A protein surface that mixes hydrophobic side chains, charged groups and exposed backbone poses a chemical problem: a binder must cover the oily parts while giving a partner to each polar group it takes away from water. Here that surface belonged to a bacterial VRR-NUC domain-containing protein, and the binder was a 77-residue minibinder that met it with two helices. All structures and binding outcomes below came from computation, and none was measured.

Target sequence: MNEKLIEKKLREKIKELGGRAEKFIPTYFVGAPDRIVLMPGGRVYWVETKSTGDKLRSIQQTRKRQLEKLGFKCYKVDSKQALDRFIEEVKKDVD

Starting binder: SRREKRALLELARILLAKMTALIREGVPDAHFEALASAYERVLRELIRMGIDPRVREVASAYRRIMREYERARRARQ

Computed backbone of the complex, before any changes:
Amino acid sequence: MNEKLIEKKLREKIKELGGRAEKFIPTYFVGAPDRIVLMPGGRVYWVETKSTGDKLRSIQQTRKRQLEKLGFKCYKVDSKQALDRFIEEVKKDVD
Amino acid sequence: SRREKRALLELARILLAKMTALIREGVPDAHFEALASAYERVLRELIRMGIDPRVREVASAYRRIMREYERARRARQ
Repeated sequence: MNEKLIEKKLREKIKELGGRAEKFIPTYFVGAPDRIVLMPGGRVYWVETKSTGDKLRSIQQTRKRQLEKLGFKCYKVDSKQALDRFIEEVKKDVD
Repeated sequence: SRREKRALLELARILLAKMTALIREGVPDAHFEALASAYERVLRELIRMGIDPRVREVASAYRRIMREYERARRARQ
């Protein structure tokens, strides 16, 4: 599954759950995840979408760790299986 | 560090711009409130790292956007 199809399905599935997947394009926060997912109940998830087989670049790993230090949940979604696992995690978070 | 603080200041600006856009779009309150929660986390860390004029501006912007949000909510009732 290519990155564009994963992004489309992510947006669709999050919308079905009452949320919103917003595109995130920073100028100085290079390597940040490309999506911020907003869910009811004050829940925020950072998502990097990748084509299957692609890995996070070093700067992306650094940004992921910085966000996690702030208490944010960060995910890499690079397949239908990874997307399904992410969606199941979102469903389990009932806060 | 100075680089980490600069990155968080940029993150706050981007979150604020998205919060503003959500108010103008009239999206469900839950989406705005999720962004506001994220903004608060960034602001708390900025305060922990040391208050200066830039951090004070981030805090001031939060108070302003929350007032704008409450006005928009009331207008829908």

Each round compared a variant with the working design, the best one up to that point. Target residues are identified as such, and all others belong to the binder.

Round 1 tested E10D+L11K in the first helix. E10 had lain along the target loop from P26 to F29, hydrogen bonding to its backbone, and L11 had touched target F24 and W46. If both replacements were made, binding would probably be severely compromised. No reliable complex emerged. A shorter reach at position 10 or a charge against aromatic rings at 11 could have been responsible.

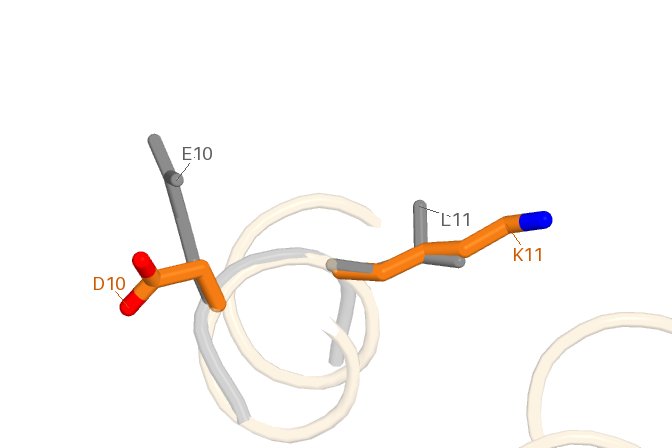
E10D+L11K with the old binder laid onto the new pose, old side chains gray and new ones orange; target residues, blue in close-ups, are too distant to appear. Only one of the repeated predictions is pictured each time, with dashes for its possible hydrogen bonds; only those that persist from model to model count as bonds in the text.

Round 2 combined E25V+L35H. E25 had formed a salt bridge with target R20, and L35 had rested on target L38. The predicted verdict on this variant was detrimental. Its placement was uncertain, and the loss of a charge pair could not be separated from the added polarity at a hydrophobic contact.

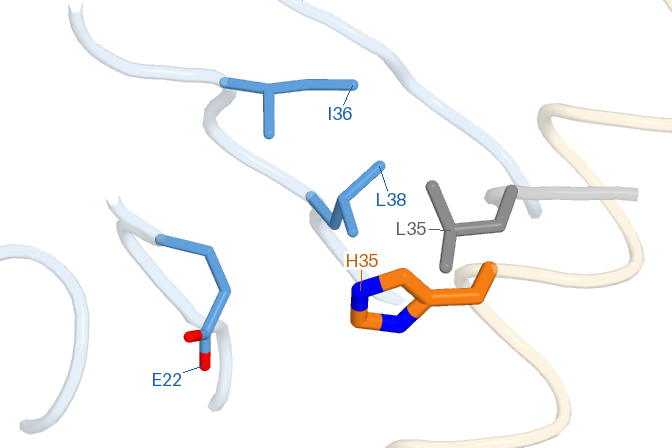
L35H with target E22, I36 and L38.

Round 3 introduced R13M+A34L. R13 had lacked a steady partner, while A34 had sat against target L38 and G42. Modelled target engagement fell relative to the working design. No dependable pose resulted, though leucine may have been too large for the space at 34.

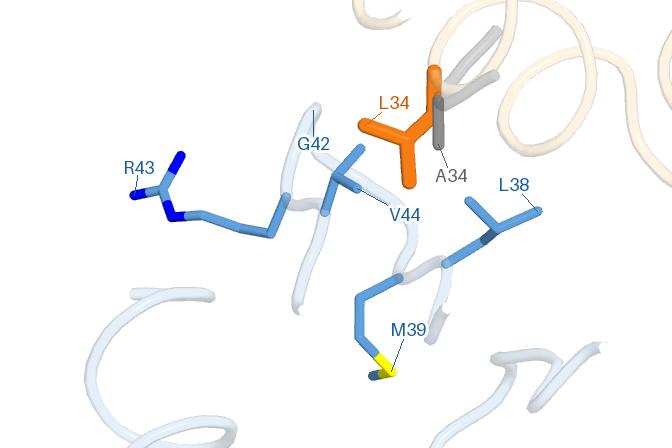
A34L among target L38, M39, G42, R43 and V44.

Round 4 made K18E, replacing a lysine that had touched target I36 and hydrogen bonded to the backbone of target K23. With this replacement, binding would probably be weaker. The new contacts were uncertain, but a carboxylate cannot donate that hydrogen bond and might have been repelled by nearby target E22.

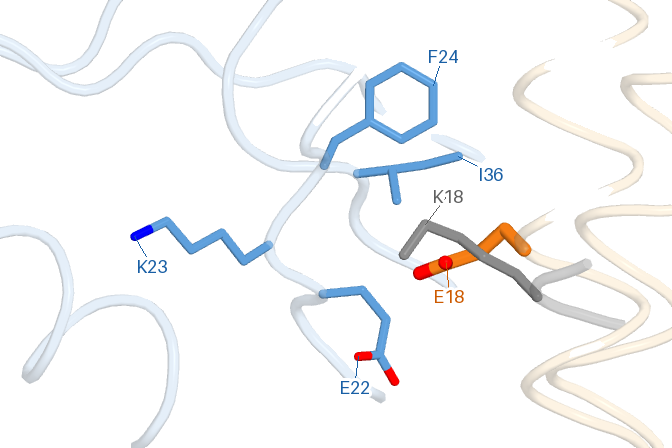
K18E with target E22, K23, F24 and I36.

Round 5 tried K18Y at the same backbone contact. The computed verdict was unfavorable. The binder found no convincing placement, suggesting that a neutral aromatic ring was a poor substitute for a flexible, positive side chain.

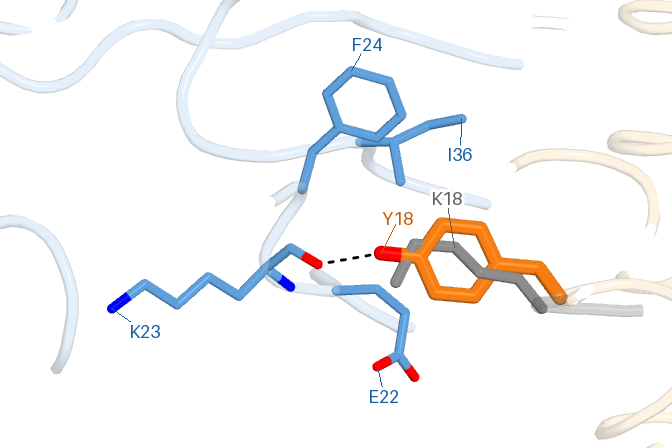
K18Y with target E22, K23, F24 and I36.

Round 6 paired V27Y+R41W. V27, in the loop between the helices, had grazed target R20; R41, in the second helix, had lain against target F72 and hydrogen bonded to the backbone of target G71. Predicted engagement was reduced. The pose was doubtful, and either bulky ring might have disturbed it.

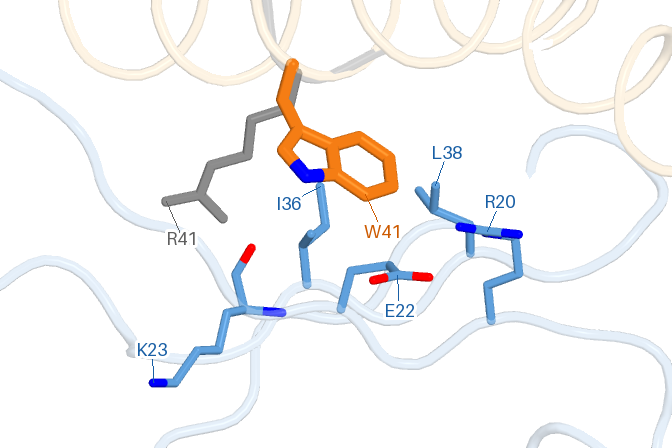
R41W, with the old binder laid onto the new pose, near target R20, E22, K23, I36 and L38.

Round 7 changed that arginine alone, with R41Q. Were it made, binding would probably suffer. No trustworthy contacts could be read, but the shorter, neutral glutamine plausibly lacked the reach or charge suited to target G71 and F72.

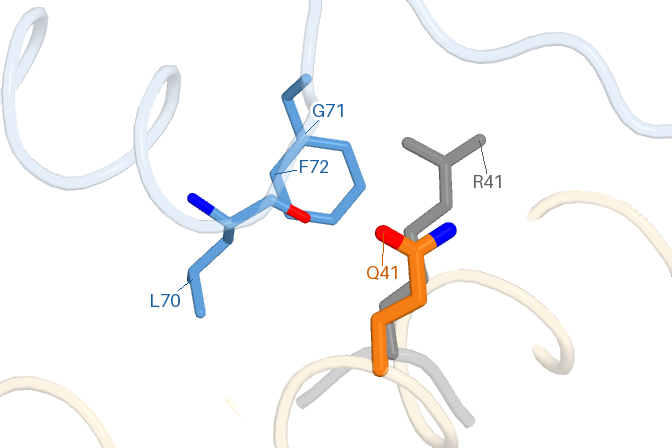
R41Q with target L70, G71 and F72.

Round 8 tested L22F, at a first-helix leucine that had only brushed target R20 and L38. The predicted verdict was strongly beneficial, and the variant became the working design. F22 lay against target R20, E22 and L38, apparently filling space that leucine had left open. K18 gained a salt bridge with target E22 and V27 settled against target R20, although E10 lost its backbone hydrogen bonds to target T27 and Y28.

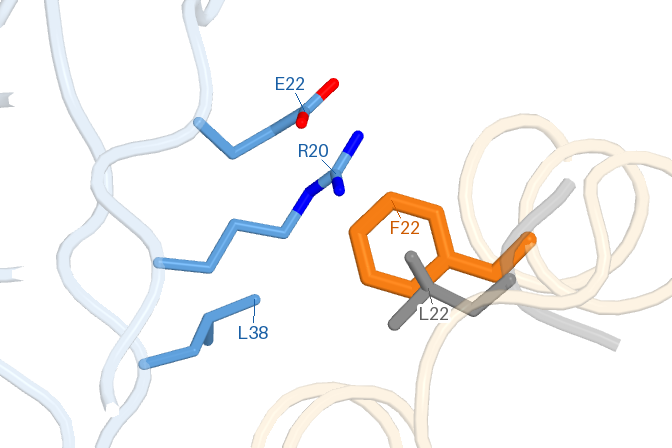
L22F with target R20, E22 and L38.

Round 9 made K18A. The lysine had by now paired with target E22, touched target F24 and bonded to the backbone of target K23. Computed engagement dropped sharply relative to the working design. Alanine kept no steady contact, and V27 left target R20. Losing the charge pair and hydrogen bond together was the likely cost.

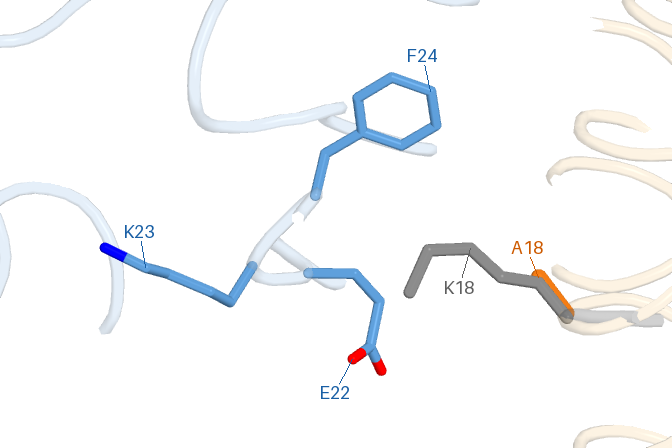
K18A with target E22, K23 and F24.

Round 10 reversed a charge with R41E, where arginine had touched target L70 and F72 and bonded to the backbone of target G71. This replacement would be expected to weaken binding greatly. Glutamate retained only target F72, and S37 lost a backbone hydrogen bond to target G42. A negative group probably suited the backbone oxygens at the end of the target helix poorly.

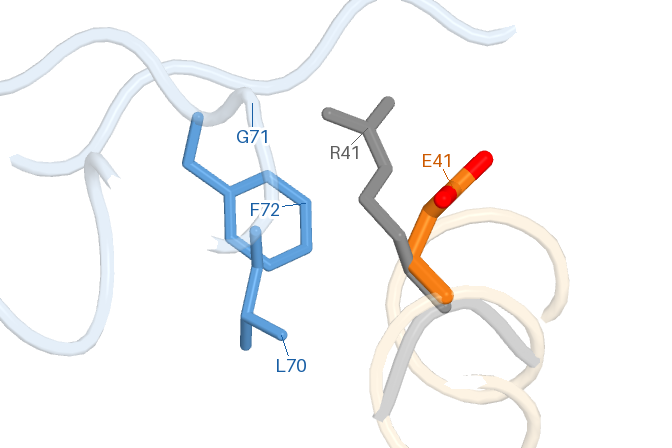
R41E with target L70, G71 and F72.

Round 11 introduced E4Y+L8I. E4 had formed a salt bridge with target K69, and L8 had touched target L70. The modelled verdict was beneficial, and both replacements were carried forward. Y4 rested on target Q66, I8 only skimmed target L70, and L11 gained contact with target W46. The new packing may have outweighed the salt bridge, but neither replacement could be credited alone.

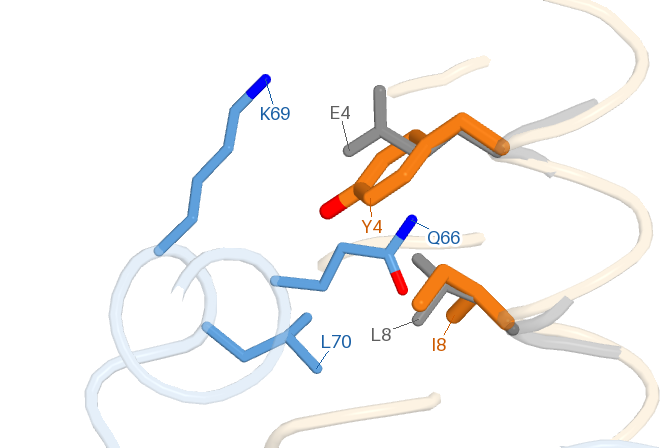
E4Y+L8I with target Q66, K69 and L70.

Round 12 combined K18Q+A30Y. K18 had engaged target E22, K23 and F24, and A30 had touched target P40. Predicted engagement was far below that of the working design. Q18 hardly reached target E22, whereas Y30 added a hydrogen bond to the backbone of target G18. Given the earlier replacements at 18, the missing lysine was the likelier cause.

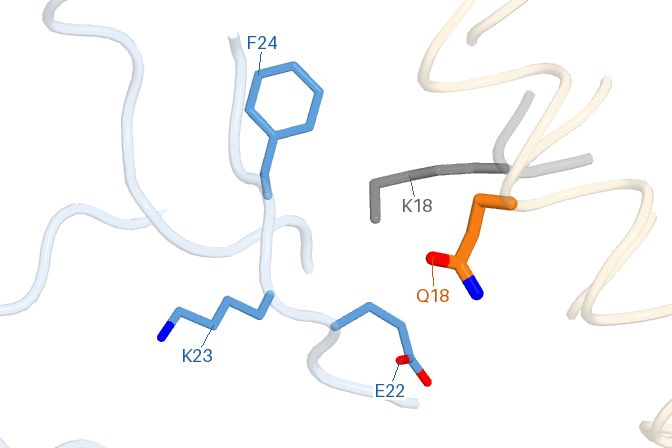
K18Q with target E22, K23 and F24.

Round 13 tried R41S, where arginine had spanned target L70, G71 and F72. If it were made, binding would probably be much poorer. The complex could not be placed with confidence; serine was presumably too short to cover this patch.

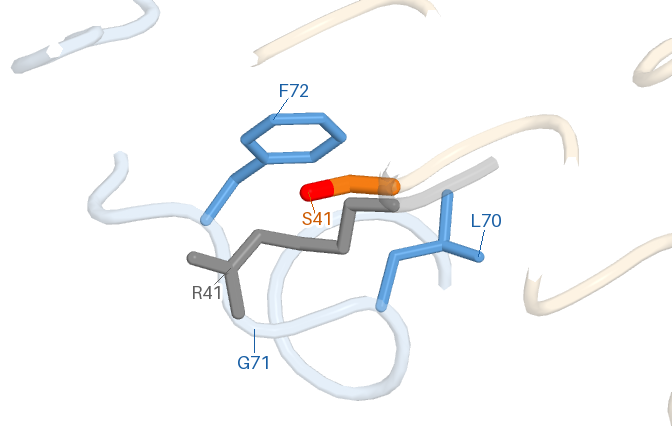
R41S with target L70, G71 and F72.

Round 14 made A34Q, at the alanine lying against target L38 and G42. The computed verdict was strongly detrimental. No reliable pose remained. As with leucine, a larger side chain may have kept the second helix from approaching closely.

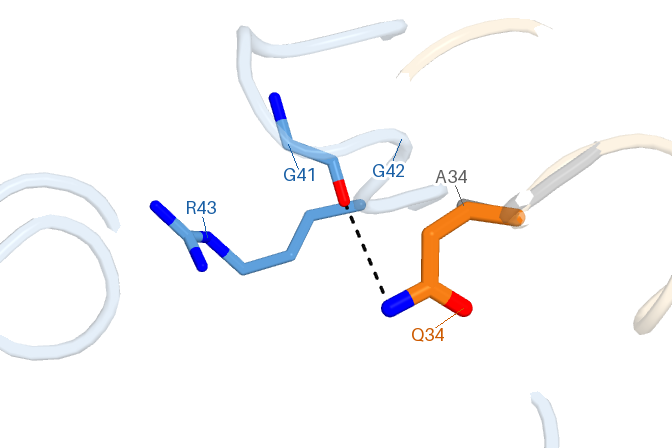
A34Q, with the old binder laid onto the new pose, near target G41, G42 and R43.

Round 15 tested R41M, again at the contact with target L70, G71 and F72. Modelled engagement was greatly reduced. Methionine still touched target G71 and F72, while K18 and V27 lost packing elsewhere. A long nonpolar chain thus seemed insufficient without arginine's charged, hydrogen-donating tip.

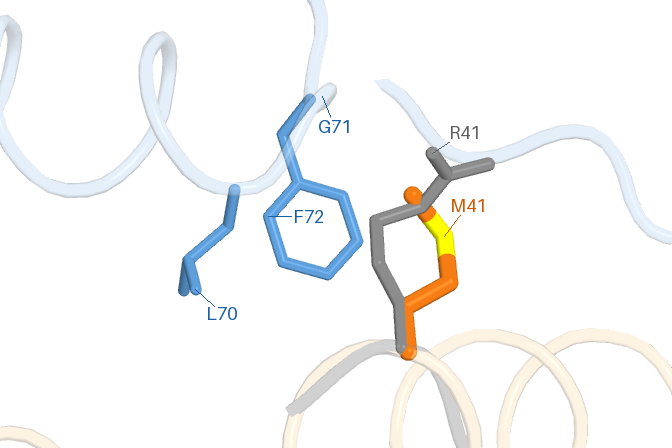
R41M with target L70, G71 and F72.

Round 16 paired E10F+K18R. E10 had touched target Y28, and K18 had met target E22, K23 and F24. With both replacements, binding would probably be about the same, so the working design stood. F10 kept the contact with target Y28, and R18 kept the salt bridge with target E22 but not the backbone bond. Positive charge may have been the main need at 18, although the two effects could have offset each other.

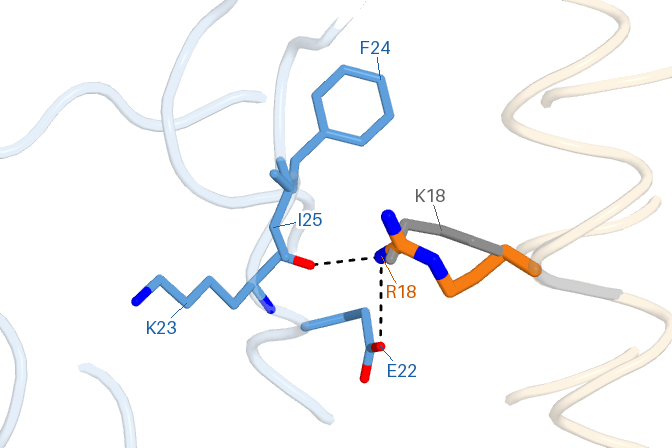
K18R with target E22, K23, F24 and I25.

Round 17 repeated K18A in the current working design, removing the same lysine contacts. The predicted verdict was detrimental. Alanine again had no lasting partner, and this time no contacts were lost elsewhere, which pointed to the lysine's own interactions.

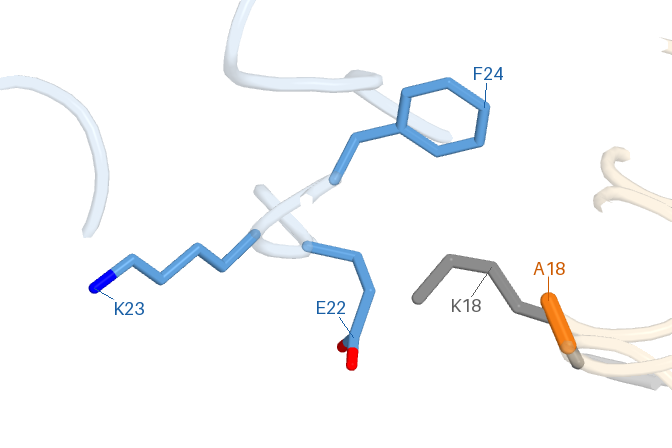
K18A beside target E22, K23 and F24.

Round 18 introduced A38W, where alanine had nestled against target V44 and F72. Computed engagement fell far below that of the working design. The binder's position became uncertain, most likely because an indole ring could not fit where a methyl group had been.

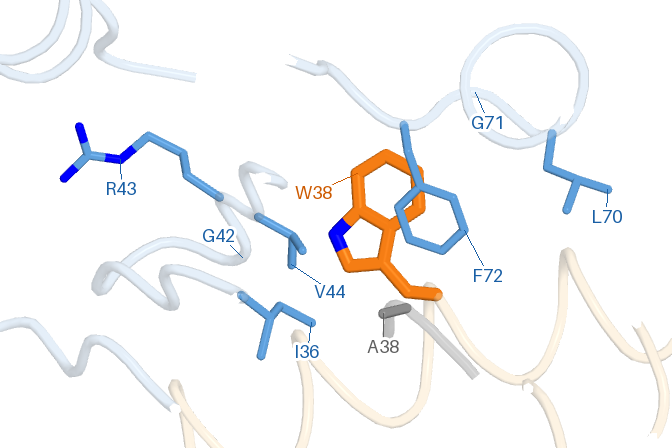
A38W among target I36, G42, R43, V44, L70, G71 and F72.

Round 19 made I14D, at an isoleucine that had touched target F24 and P26. If it were made, binding would probably improve, and the replacement was kept. D14 preserved both contacts and hydrogen bonded to the backbone of target T27, Y28 and F29, as E10 had at the start. R13 gained a hydrogen bond to target Y28, while K18, R41 and V42 each lost some packing. The loop's backbone amides probably gave the carboxylate enough partners to repay its removal from water.

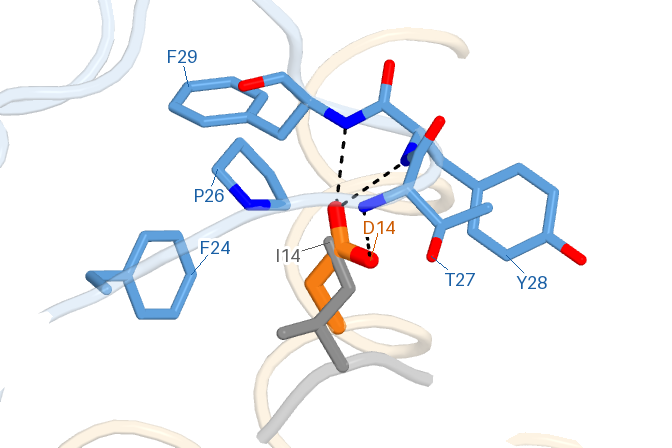
I14D with target F24, P26, T27, Y28 and F29.

The best design overall carried E4Y+L8I+I14D+L22F. It was predicted to bind far better than the starting design, with a confidently modelled interface.

Final binder: SRRYKRAILELARDLLAKMTAFIREGVPDAHFEALASAYERVLRELIRMGIDPRVREVASAYRRIMREYERARRARQ

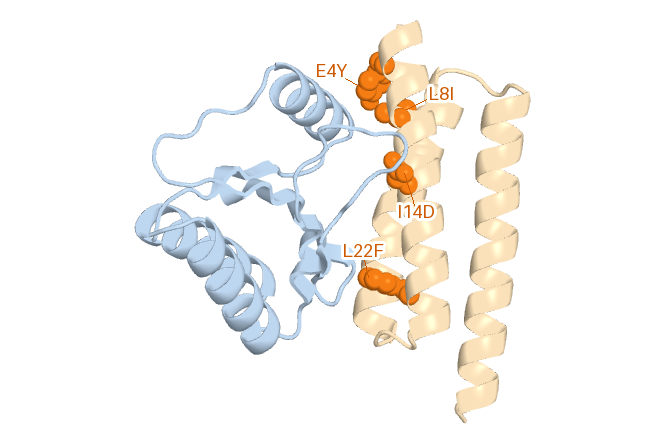
The whole final complex, with the target pale blue, the binder pale orange and the side chains that differ from the start as orange spheres.

Along the first helix, the predictions favored an aromatic ring at 22 against target R20, E22 and L38, a positive side chain at 18 beside target E22, and aspartate at 14 facing the backbone of the target loop from T27 to F29. Tyrosine at 4 and isoleucine at 8 were favored as a pair. L11 and L15 supplied hydrophobic cover for target W46, and E25 paired with target R20, although none of these was tested alone.

Along the second helix, the predictions favored small side chains at 34 and 38, where the binder passed close to the target's strands, and arginine at 41 against target G71 and F72. The changes to avoid were added bulk at 34 or 38 and neutral or acidic side chains at 18 or 41.